# Nanobody substitutions against a Bradyrhizobium metalloprotease

A tryptophan on a helix was the most distinctive residue of this site on the target, a matrixin family metalloprotease from Bradyrhizobium. All structures and outcomes here were computed, and none was checked by experiment.

Target sequence: MKLYGTVIRGSKWEIKEIPGCWENLQPKDQKYADLVRKVVAETWQTAAHGGVWFSKTWPLCTDGAPGVHVRVADEGAHTDVVGKYLDRKPSGITLNFSFNHWSKGCRDRREFCIRAVAVHEFGHAVGFTHEQNRDCPALSWLSAMATDNR

Starting nanobody: QVQLVESGGGLVQPGGSLRLSCAASGFTFSRYDMGWFRQDPGKEREFVAALSPVLRATAYADSVKGRFTISRDNAKNTLYLQMNNPKPEDTAVYYCARPRSPLGPPTVEGFAYWGQGTQVTVSS

Modelled complex:
Amino acid sequence: MKLYGTVIRGSKWEIKEIPGCWENLQPKDQKYADLVRKVVAETWQTAAHGGVWFSKTWPLCTDGAPGVHVRVADEGAHTDVVGKYLDRKPSGITLNFSFNHWSKGCRDRREFCIRAVAVHEFGHAVGFTHEQNRDCPALSWLSAMATDNR
Amino acid sequence: QVQLVESGGGLVQPGGSLRLSCAASGFTFSRYDMGWFRQDPGKEREFVAALSPVLRATAYADSVKGRFTISRDNAKNTLYLQMNNPKPEDTAVYYCARPRSPLGPPTVEGFAYWGQGTQVTVSS
């Protein structure tokens, strides 16, 4: 059974400022967490003029914390559902900061991959980017860089 | 309103070099992806190089990788294409372009605003 996120038209957030929190952020990963917050703000706040934006700070998640719950793990990055259905959802978004077991190309270009993947996954969080049948720009960049490296 | 003006085209010998410039205005230059594209008469426009300030990355078509370098000067609102070791097949009209949104795919389809172009001719 596919996830219920296929109902994209009903996924719009009913609030304008979307909170975020980290489920398991380690102090050693703080620079990557900051990088994610900045690129998401640069991309989705500008693109969603008059729409939604993400909070400037993301604390560690408490039980039932509002907004998007982000888990860091060395696995394929993914977003479980879209838009407002991410609200309070445990591990709603998974990001990879190390790429030790996932991609050699991304280990060599870690910050680029973290930026591009974050832009893509948070497009699902906004709920608008994938209503149109168009490739995500961040995925296109990932593909372009992957062919350069083997 | 977005304006892009290319300059620096001309005749160049194989193995020489040429630098194209693109003066940009009407938007916050430092926040937008930018690209260079080219077109031969009778053919479709093709991707040459792109630079993404959002993703801190550059991309090149295979045919120019290692020979061309895309760069920019935010203080001058200018995008550059340094063309080293050009070949006759690099002869084309070169276009500077910007996507509609700050982040755009590095493809012709991902770009929306275009300059008028500058001719580069590499002698055979």
């Amino acid at each position: 059974m596919k996830l219920y996120g296929t109902v994209i038209r009903g996924s719009k957030w009913e609030i304008k400022e979307i909170p975020g929190c980290w489920e398991n952020l380690q102090p050693k990963d703080q620079k990557y967490a900051d990088l994610v917050r900045k690129v998401v703000a640069e991309t989705w706040q500008t693109a969603a003029h008059g729409g939604v934006w993400f909070s400037k700070t993301w604390p560690l998640c408490t039980d039932g914390a509002p907004g998007v719950h982000v888990r860091v793990a060395d696995e394929g990055a993914h977003t479980d559902v879209v838009g407002k259905y991410l609200d309070r959802k445990p591990s709603g978004i998974t990001l990879n900061f190390s790429f030790n077991h996932w991609s050699k190309g991304c280990r060599d270009r870690r910050e680029f991959c973290i930026r591009a993947v974050a832009v893509h996954e948070f497009g699902h969080a906004v709920g608008f980017t994938h209503e149109q049948n168009r490739d995500c720009p961040a995925l296109s960049w990932l593909s372009a860089m992957a062919t350069d490296n083997r | 309103q977005v304006q892009l003006v290319e300059s620096g085209g001309g005749l160049v010998q194989p193995g020489g070099s040429l630098r194209l410039s693109c003066a940009a205005s009407g938007f916050t230059f430092s926040r937008y992806d930018m690209g260079w594209f080219r077109q031969d008469p009778g053919k479709e426009r093709e991707f040459v190089a792109a630079l993404s300030p959002v993703l801190r990355a550059t991309a090149y078509a295979d045919s120019v990788k290692g020979r061309f370098t895309i760069s920019r000067d935010n203080a001058k609102n200018t995008l550059y294409l340094q063309m080293n070791n050009p070949k006759p097949e690099d002869t084309a009209v070169y276009y500077c372009a910007r996507p509609r949104s700050p982040l755009g795919p590095p493809t012709v389809e991902g770009f929306a605003y275009w300059g008028q172009g500058t001719q580069v001719t590499v002698s055979s």

Numbering ran sequentially along each chain, with no antibody scheme. Initially, target Trp141 lay against the binder's Ala50, Ser52, Leu55, Ala57 and Ala59 in CDR2 and Pro106 in CDR3, and hydrogen-bonded to the backbone of binder Gly104. This design was the first incumbent, or best so far.

## 1. F111Y

F111Y added a hydroxyl to CDR3's Phe111, which had no lasting target contact. The substitution was expected to leave binding essentially as it was, and was not kept. Tyrosine also failed to engage the target, probably leaving its hydroxyl without a partner there.

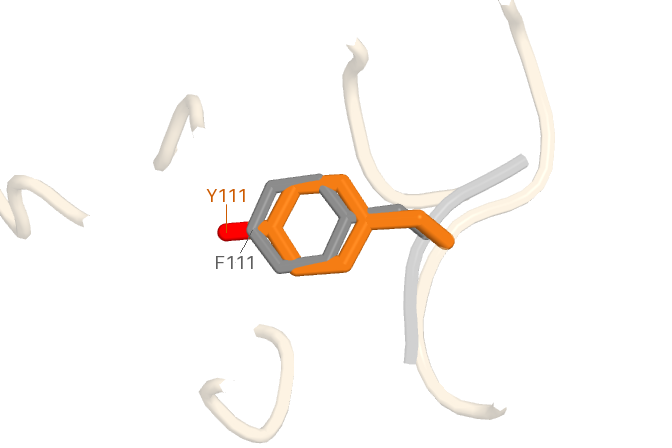
F111Y, with the old side chain gray and the new orange; target residues, blue in these close-ups, were too distant to draw. In every panel, a dashed line is a polar contact in that particular model; the text counts only contacts that most of the models share.

## 2. R56Y

R56Y replaced CDR2's Arg56, which rested against target Arg115 despite their shared positive charge. The mutant was predicted to bind far less avidly than the incumbent. It could not be placed reliably on the target. Arginines can stack their flat guanidinium groups, so the apparent charge conflict may have been a useful contact.

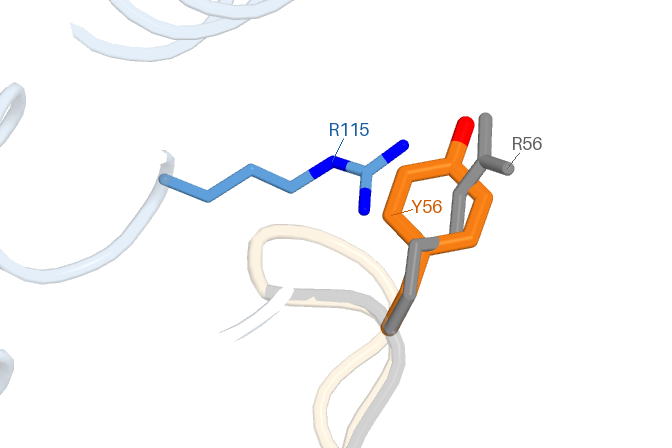
R56Y beside target Arg115.

## 3. P105A

P105A removed the ring of CDR3's Pro105, which touched target Pro137. With this substitution, the incumbent was predicted to be outperformed, and Ala105 was carried forward. Alanine touched the same residue, so the contacts did not explain the gain; a freer backbone may have helped the loop settle.

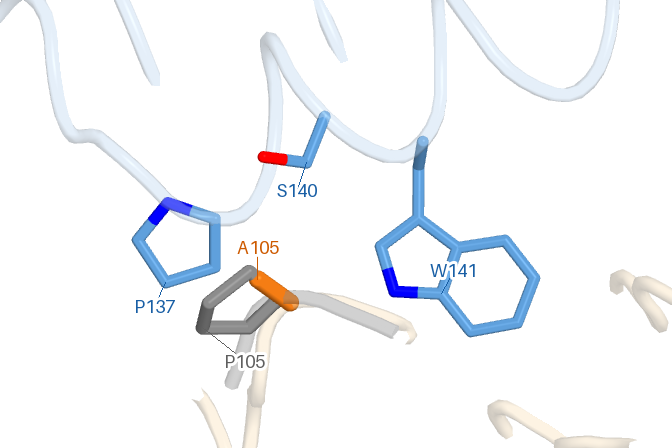
P105A with target Pro137, Ser140 and Trp141.

## 4. A50L and R100F

A50L enlarged CDR2's Ala50, which sat against target Trp141, while R100F replaced CDR3's Arg100, which had no stable partner. The pair was expected to weaken binding greatly. Leu50 still met Trp141, and Phe100 stayed unengaged. Crowding at the tryptophan was plausible, but neither substitution was tested alone.

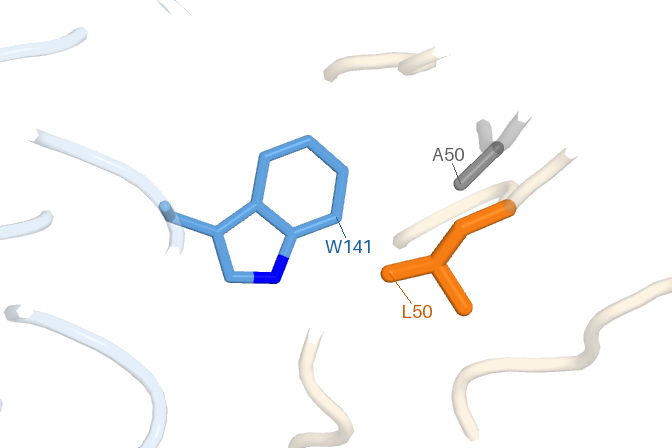
A50L beside target Trp141.

## 5. P106A

P106A changed CDR3's Pro106, which lay against target Ser140 and Trp141. The mutant was predicted to bind less avidly than the incumbent. Alanine retained the Trp141 contact and formed a backbone hydrogen bond to Ser140, which apparently did not compensate for losing proline's shape and rigidity.

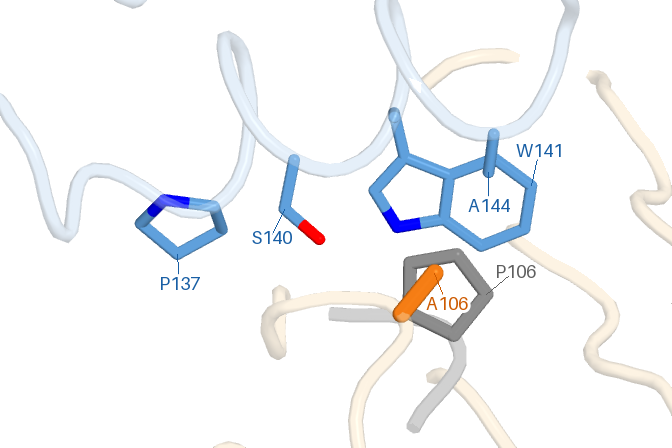
P106A with target Pro137, Ser140, Trp141 and Ala144.

## 6. A50G

A50G removed the methyl group with which binder Ala50 met target Trp141. After this change, the incumbent was predicted to remain the better binder. Glycine only grazed the indole ring, suggesting that even this small piece of nonpolar packing mattered.

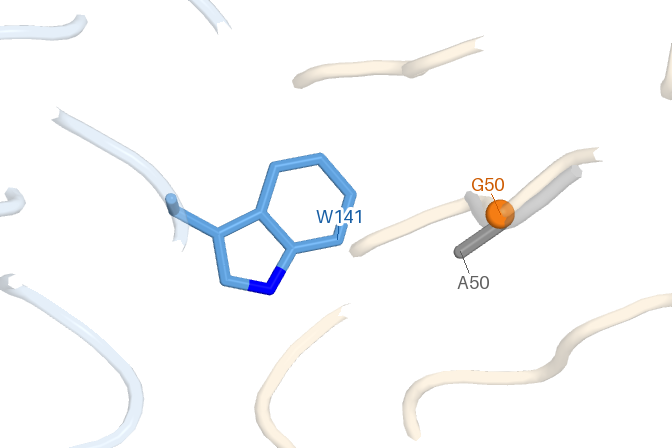
A50G beside target Trp141.

## 7. L103Y

L103Y made an aromatic residue of CDR3's Leu103, then touching target Pro137 and Ala138. It was expected to weaken binding greatly. In a shifted pose, tyrosine met target Val119, Pro137 and Trp141. Binder Val54 gained target Thr43 and Val119, binder Ala57 traded target Phe112 for Met145, and binder Ala105 lost target Pro137. The larger ring may have forced a poorer overall fit.

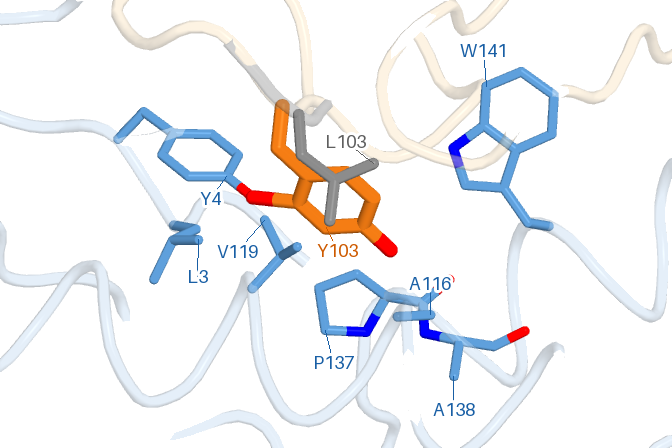
L103Y, with the old binder laid onto the new pose, near target Val119, Pro137, Ala138 and Trp141.

## 8. L55M and P102N

L55M altered CDR2's Leu55, nestled among target Phe112, Arg115, Ala116 and Trp141; P102N altered CDR3's Pro102, which lacked a persistent contact. The mutant was predicted to bind far less avidly than the incumbent. No dependable arrangement emerged. Losing leucine's branched shape, proline's restraint on the loop, or both could have been responsible.

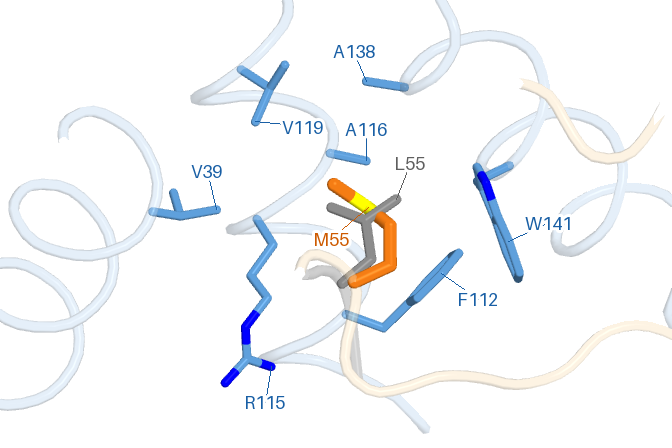
L55M among target Phe112, Arg115, Ala116 and Trp141.

## 9. T58W

T58W enlarged CDR2's Thr58, which only brushed target Trp141 and Asp148. With tryptophan there, the incumbent was predicted to stay the better binder. The new residue merely skimmed target Trp141 and Met145, apparently adding bulk without useful packing.

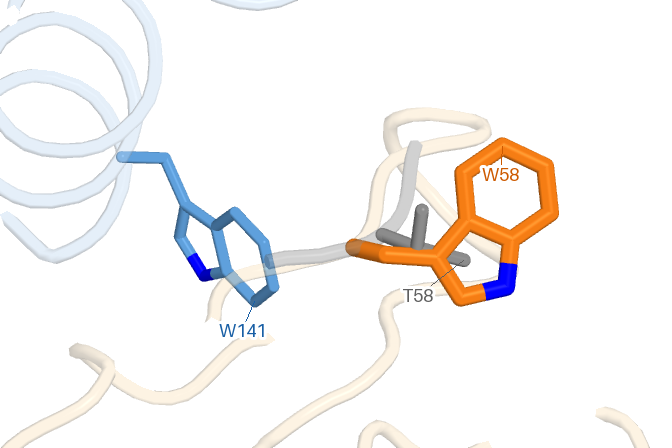
T58W beside target Trp141.

## 10. R31T and V54P

R31T shortened CDR1's Arg31, which had no consistent contact, and V54P replaced CDR2's Val54, lightly touching target Val39, Glu42, Thr43 and Arg115. Together they were expected to improve binding, and both were carried forward.

Thr31 brushed target Glu42, Thr43 and Thr46, while Pro54 grazed target Val39, Thr43, Arg115 and Val119. The pose shifted: binder Ala57, Ala59 and Arg100 gained packing with target Met145, Ala144 and Gln132, respectively, while binder Ala57, Leu103 and Ala105 lost it with target Phe112, Ala138 and Pro137. This reseating may have supplied the gain, which could not be assigned to either substitution.

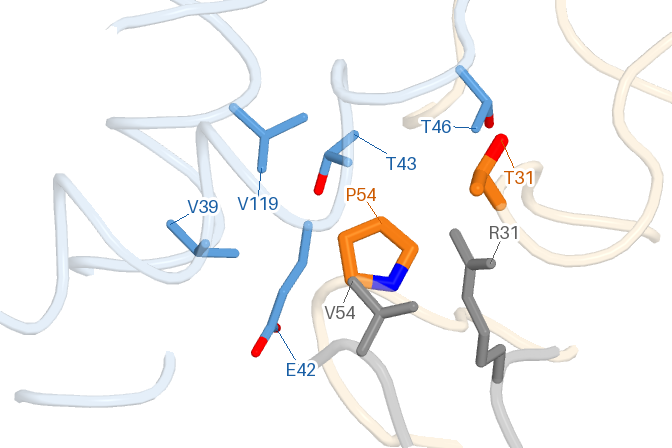
V54P and R31T with target Val39, Glu42, Thr43, Thr46 and Val119.

## 11. T58L

T58L replaced binder Thr58, now at the fringe of target Trp141 and Met145. With this substitution, the incumbent was predicted to be roughly matched, and it stayed. Leucine made the same faint contacts, while binder Arg100 lost target Gln132. The position seemed too peripheral to reward added hydrophobicity.

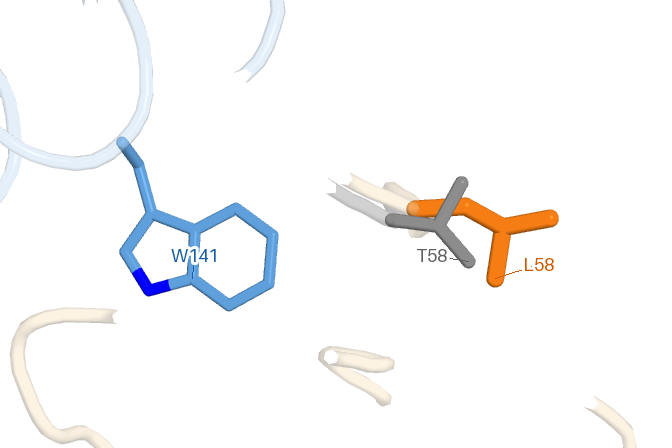
T58L beside target Trp141.

## 12. R56Y and S101M

R56Y replaced binder Arg56, still against target Arg115, and S101M lengthened CDR3's Ser101, which touched target Phe128. The mutant was predicted to bind far less avidly than the incumbent. The pose moved, Tyr56 found no steady partner, Met101 met target Trp44, and binder Arg100 left target Gln132. This agreed with the result for R56Y alone, though methionine's share remained unknown.

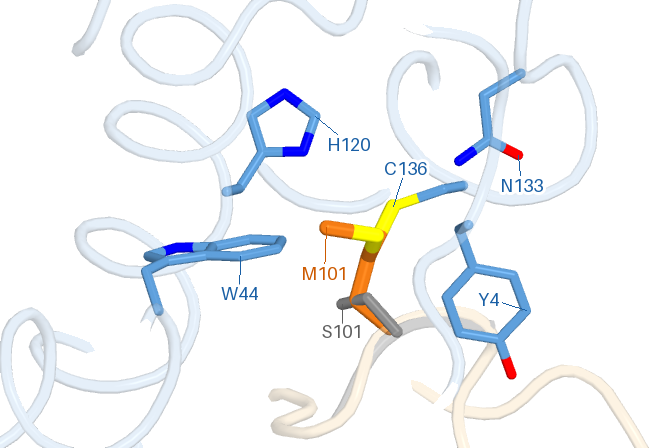
S101M, with the old binder laid onto the new pose, near target Trp44, His120 and Asn133.

## 13. P106Y

P106Y replaced binder Pro106, now seated against target Ser140, Trp141 and Ala144. With tyrosine there, the incumbent was predicted to be by far the better binder. The mutant's placement was uncertain. Taken with P106A, this suggested that proline's compact, rigid ring suited this helix face.

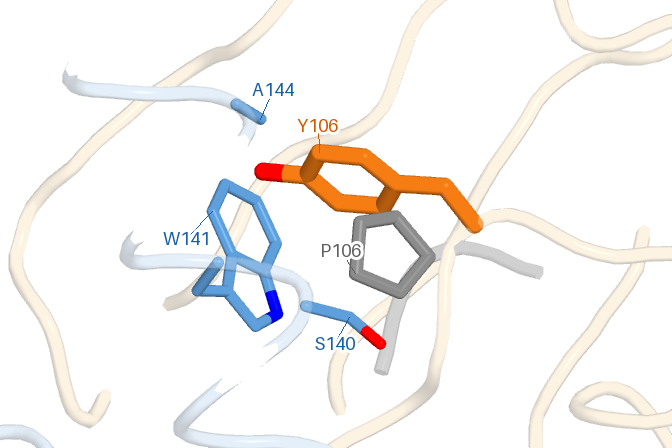
P106Y with target Ser140, Trp141 and Ala144.

## 14. S52N

S52N swapped the hydroxyl of CDR2's Ser52, which lay against target Trp141, for an amide. It was expected to weaken binding greatly. No trustworthy complex resulted, perhaps because there was too little room beside the indole for a larger polar group.

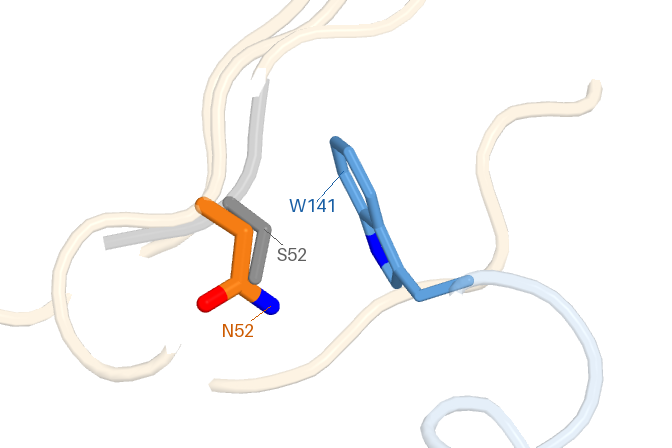
S52N beside target Trp141.

## 15. T31Y and L51I

T31Y enlarged binder Thr31, lightly touching target Glu42, Thr43 and Thr46; L51I moved the branch point of CDR2's Leu51, which grazed target Trp141. The mutant was predicted to bind far less avidly than the incumbent. It had no well-defined placement, so contacts could not show which substitution was responsible.

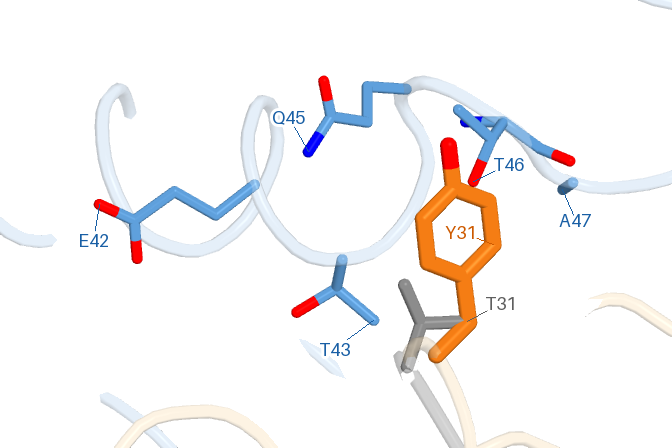
T31Y, laid onto the earlier design's pose, near target Glu42, Thr43 and Thr46.

## 16. A57K

A57K put a long, charged side chain in place of binder Ala57, which touched target Trp141 and Met145. After this change, the incumbent was predicted to be much the better binder. Lysine kept both contacts and reached target Phe112. Binder Thr28 and Asp62 met target Thr46 and Thr147, respectively, and binder Tyr32 hydrogen-bonded to target His49, while binder Arg100 lost target Gln132. The cost of placing a charge among nonpolar side chains probably outweighed the additions.

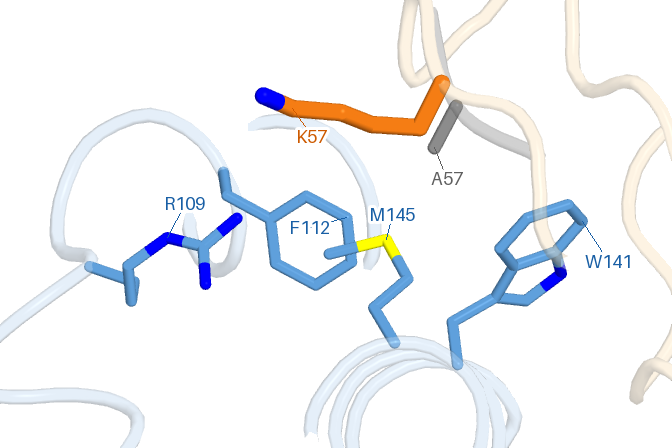
A57K with target Arg109, Phe112, Trp141 and Met145.

## 17. T31R and A105P

T31R and A105P restored starting residues. Binder Thr31 had brushed target Glu42, Thr43 and Thr46, and binder Ala105 had skimmed target Pro137, Ser140 and Trp141. The pair was expected to weaken binding greatly. Arg31 held no contact, and Pro105 grazed only Ser140 and Trp141. As the pose shifted, the packing gained in design 10 with target Met145, Ala144 and Gln132 disappeared. Binder Pro54 alone therefore seemed unable to sustain that arrangement.

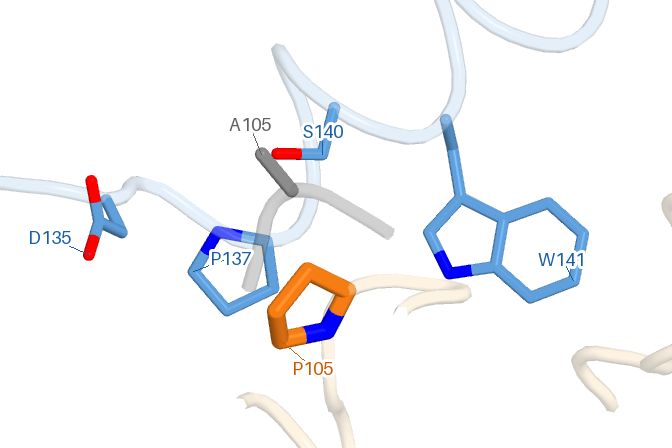
A105P with target Asp135, Pro137, Ser140 and Trp141.

## The final design

Design 10, carrying R31T, V54P and P105A, was the best overall. It was predicted to bind far better than the starting nanobody, with moderate confidence in its modelled interface.

Final sequence: QVQLVESGGGLVQPGGSLRLSCAASGFTFSTYDMGWFRQDPGKEREFVAALSPPLRATAYADSVKGRFTISRDNAKNTLYLQMNNPKPEDTAVYYCARPRSPLGAPTVEGFAYWGQGTQVTVSS

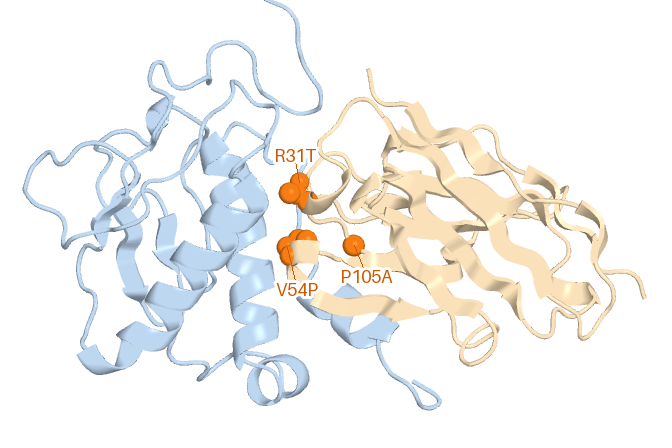
The final complex, with the target pale blue, the binder pale orange and the side chains changed by R31T, V54P and P105A as orange spheres.

## What the predictions favored

The predictions favored a close fit around target Trp141: small binder side chains at Ala50, Ser52, Ala57 and Ala59, a backbone hydrogen bond from Gly104, and the compact ring of Pro106. Aliphatic binder residues covered the adjoining helix, with Leu55 at target Phe112, Arg115 and Ala116, and Leu103 at target Ala116 and Val119. Arginine was preferred to tyrosine at binder position 56 despite the neighboring positive charge. Binder Arg100, Ser101 and Pro102 extended the interface to target Gln132, Phe128, Thr43 and Trp44, though none was varied alone.

The predicted gains came at the binder's lightly touching margins, from Ala105 and from Thr31 together with Pro54. The predictions disfavored added bulk or charge beside target Trp141, glycine at binder position 50, tyrosine at 103, and either replacement of Pro106, even when a substitution brought new contacts.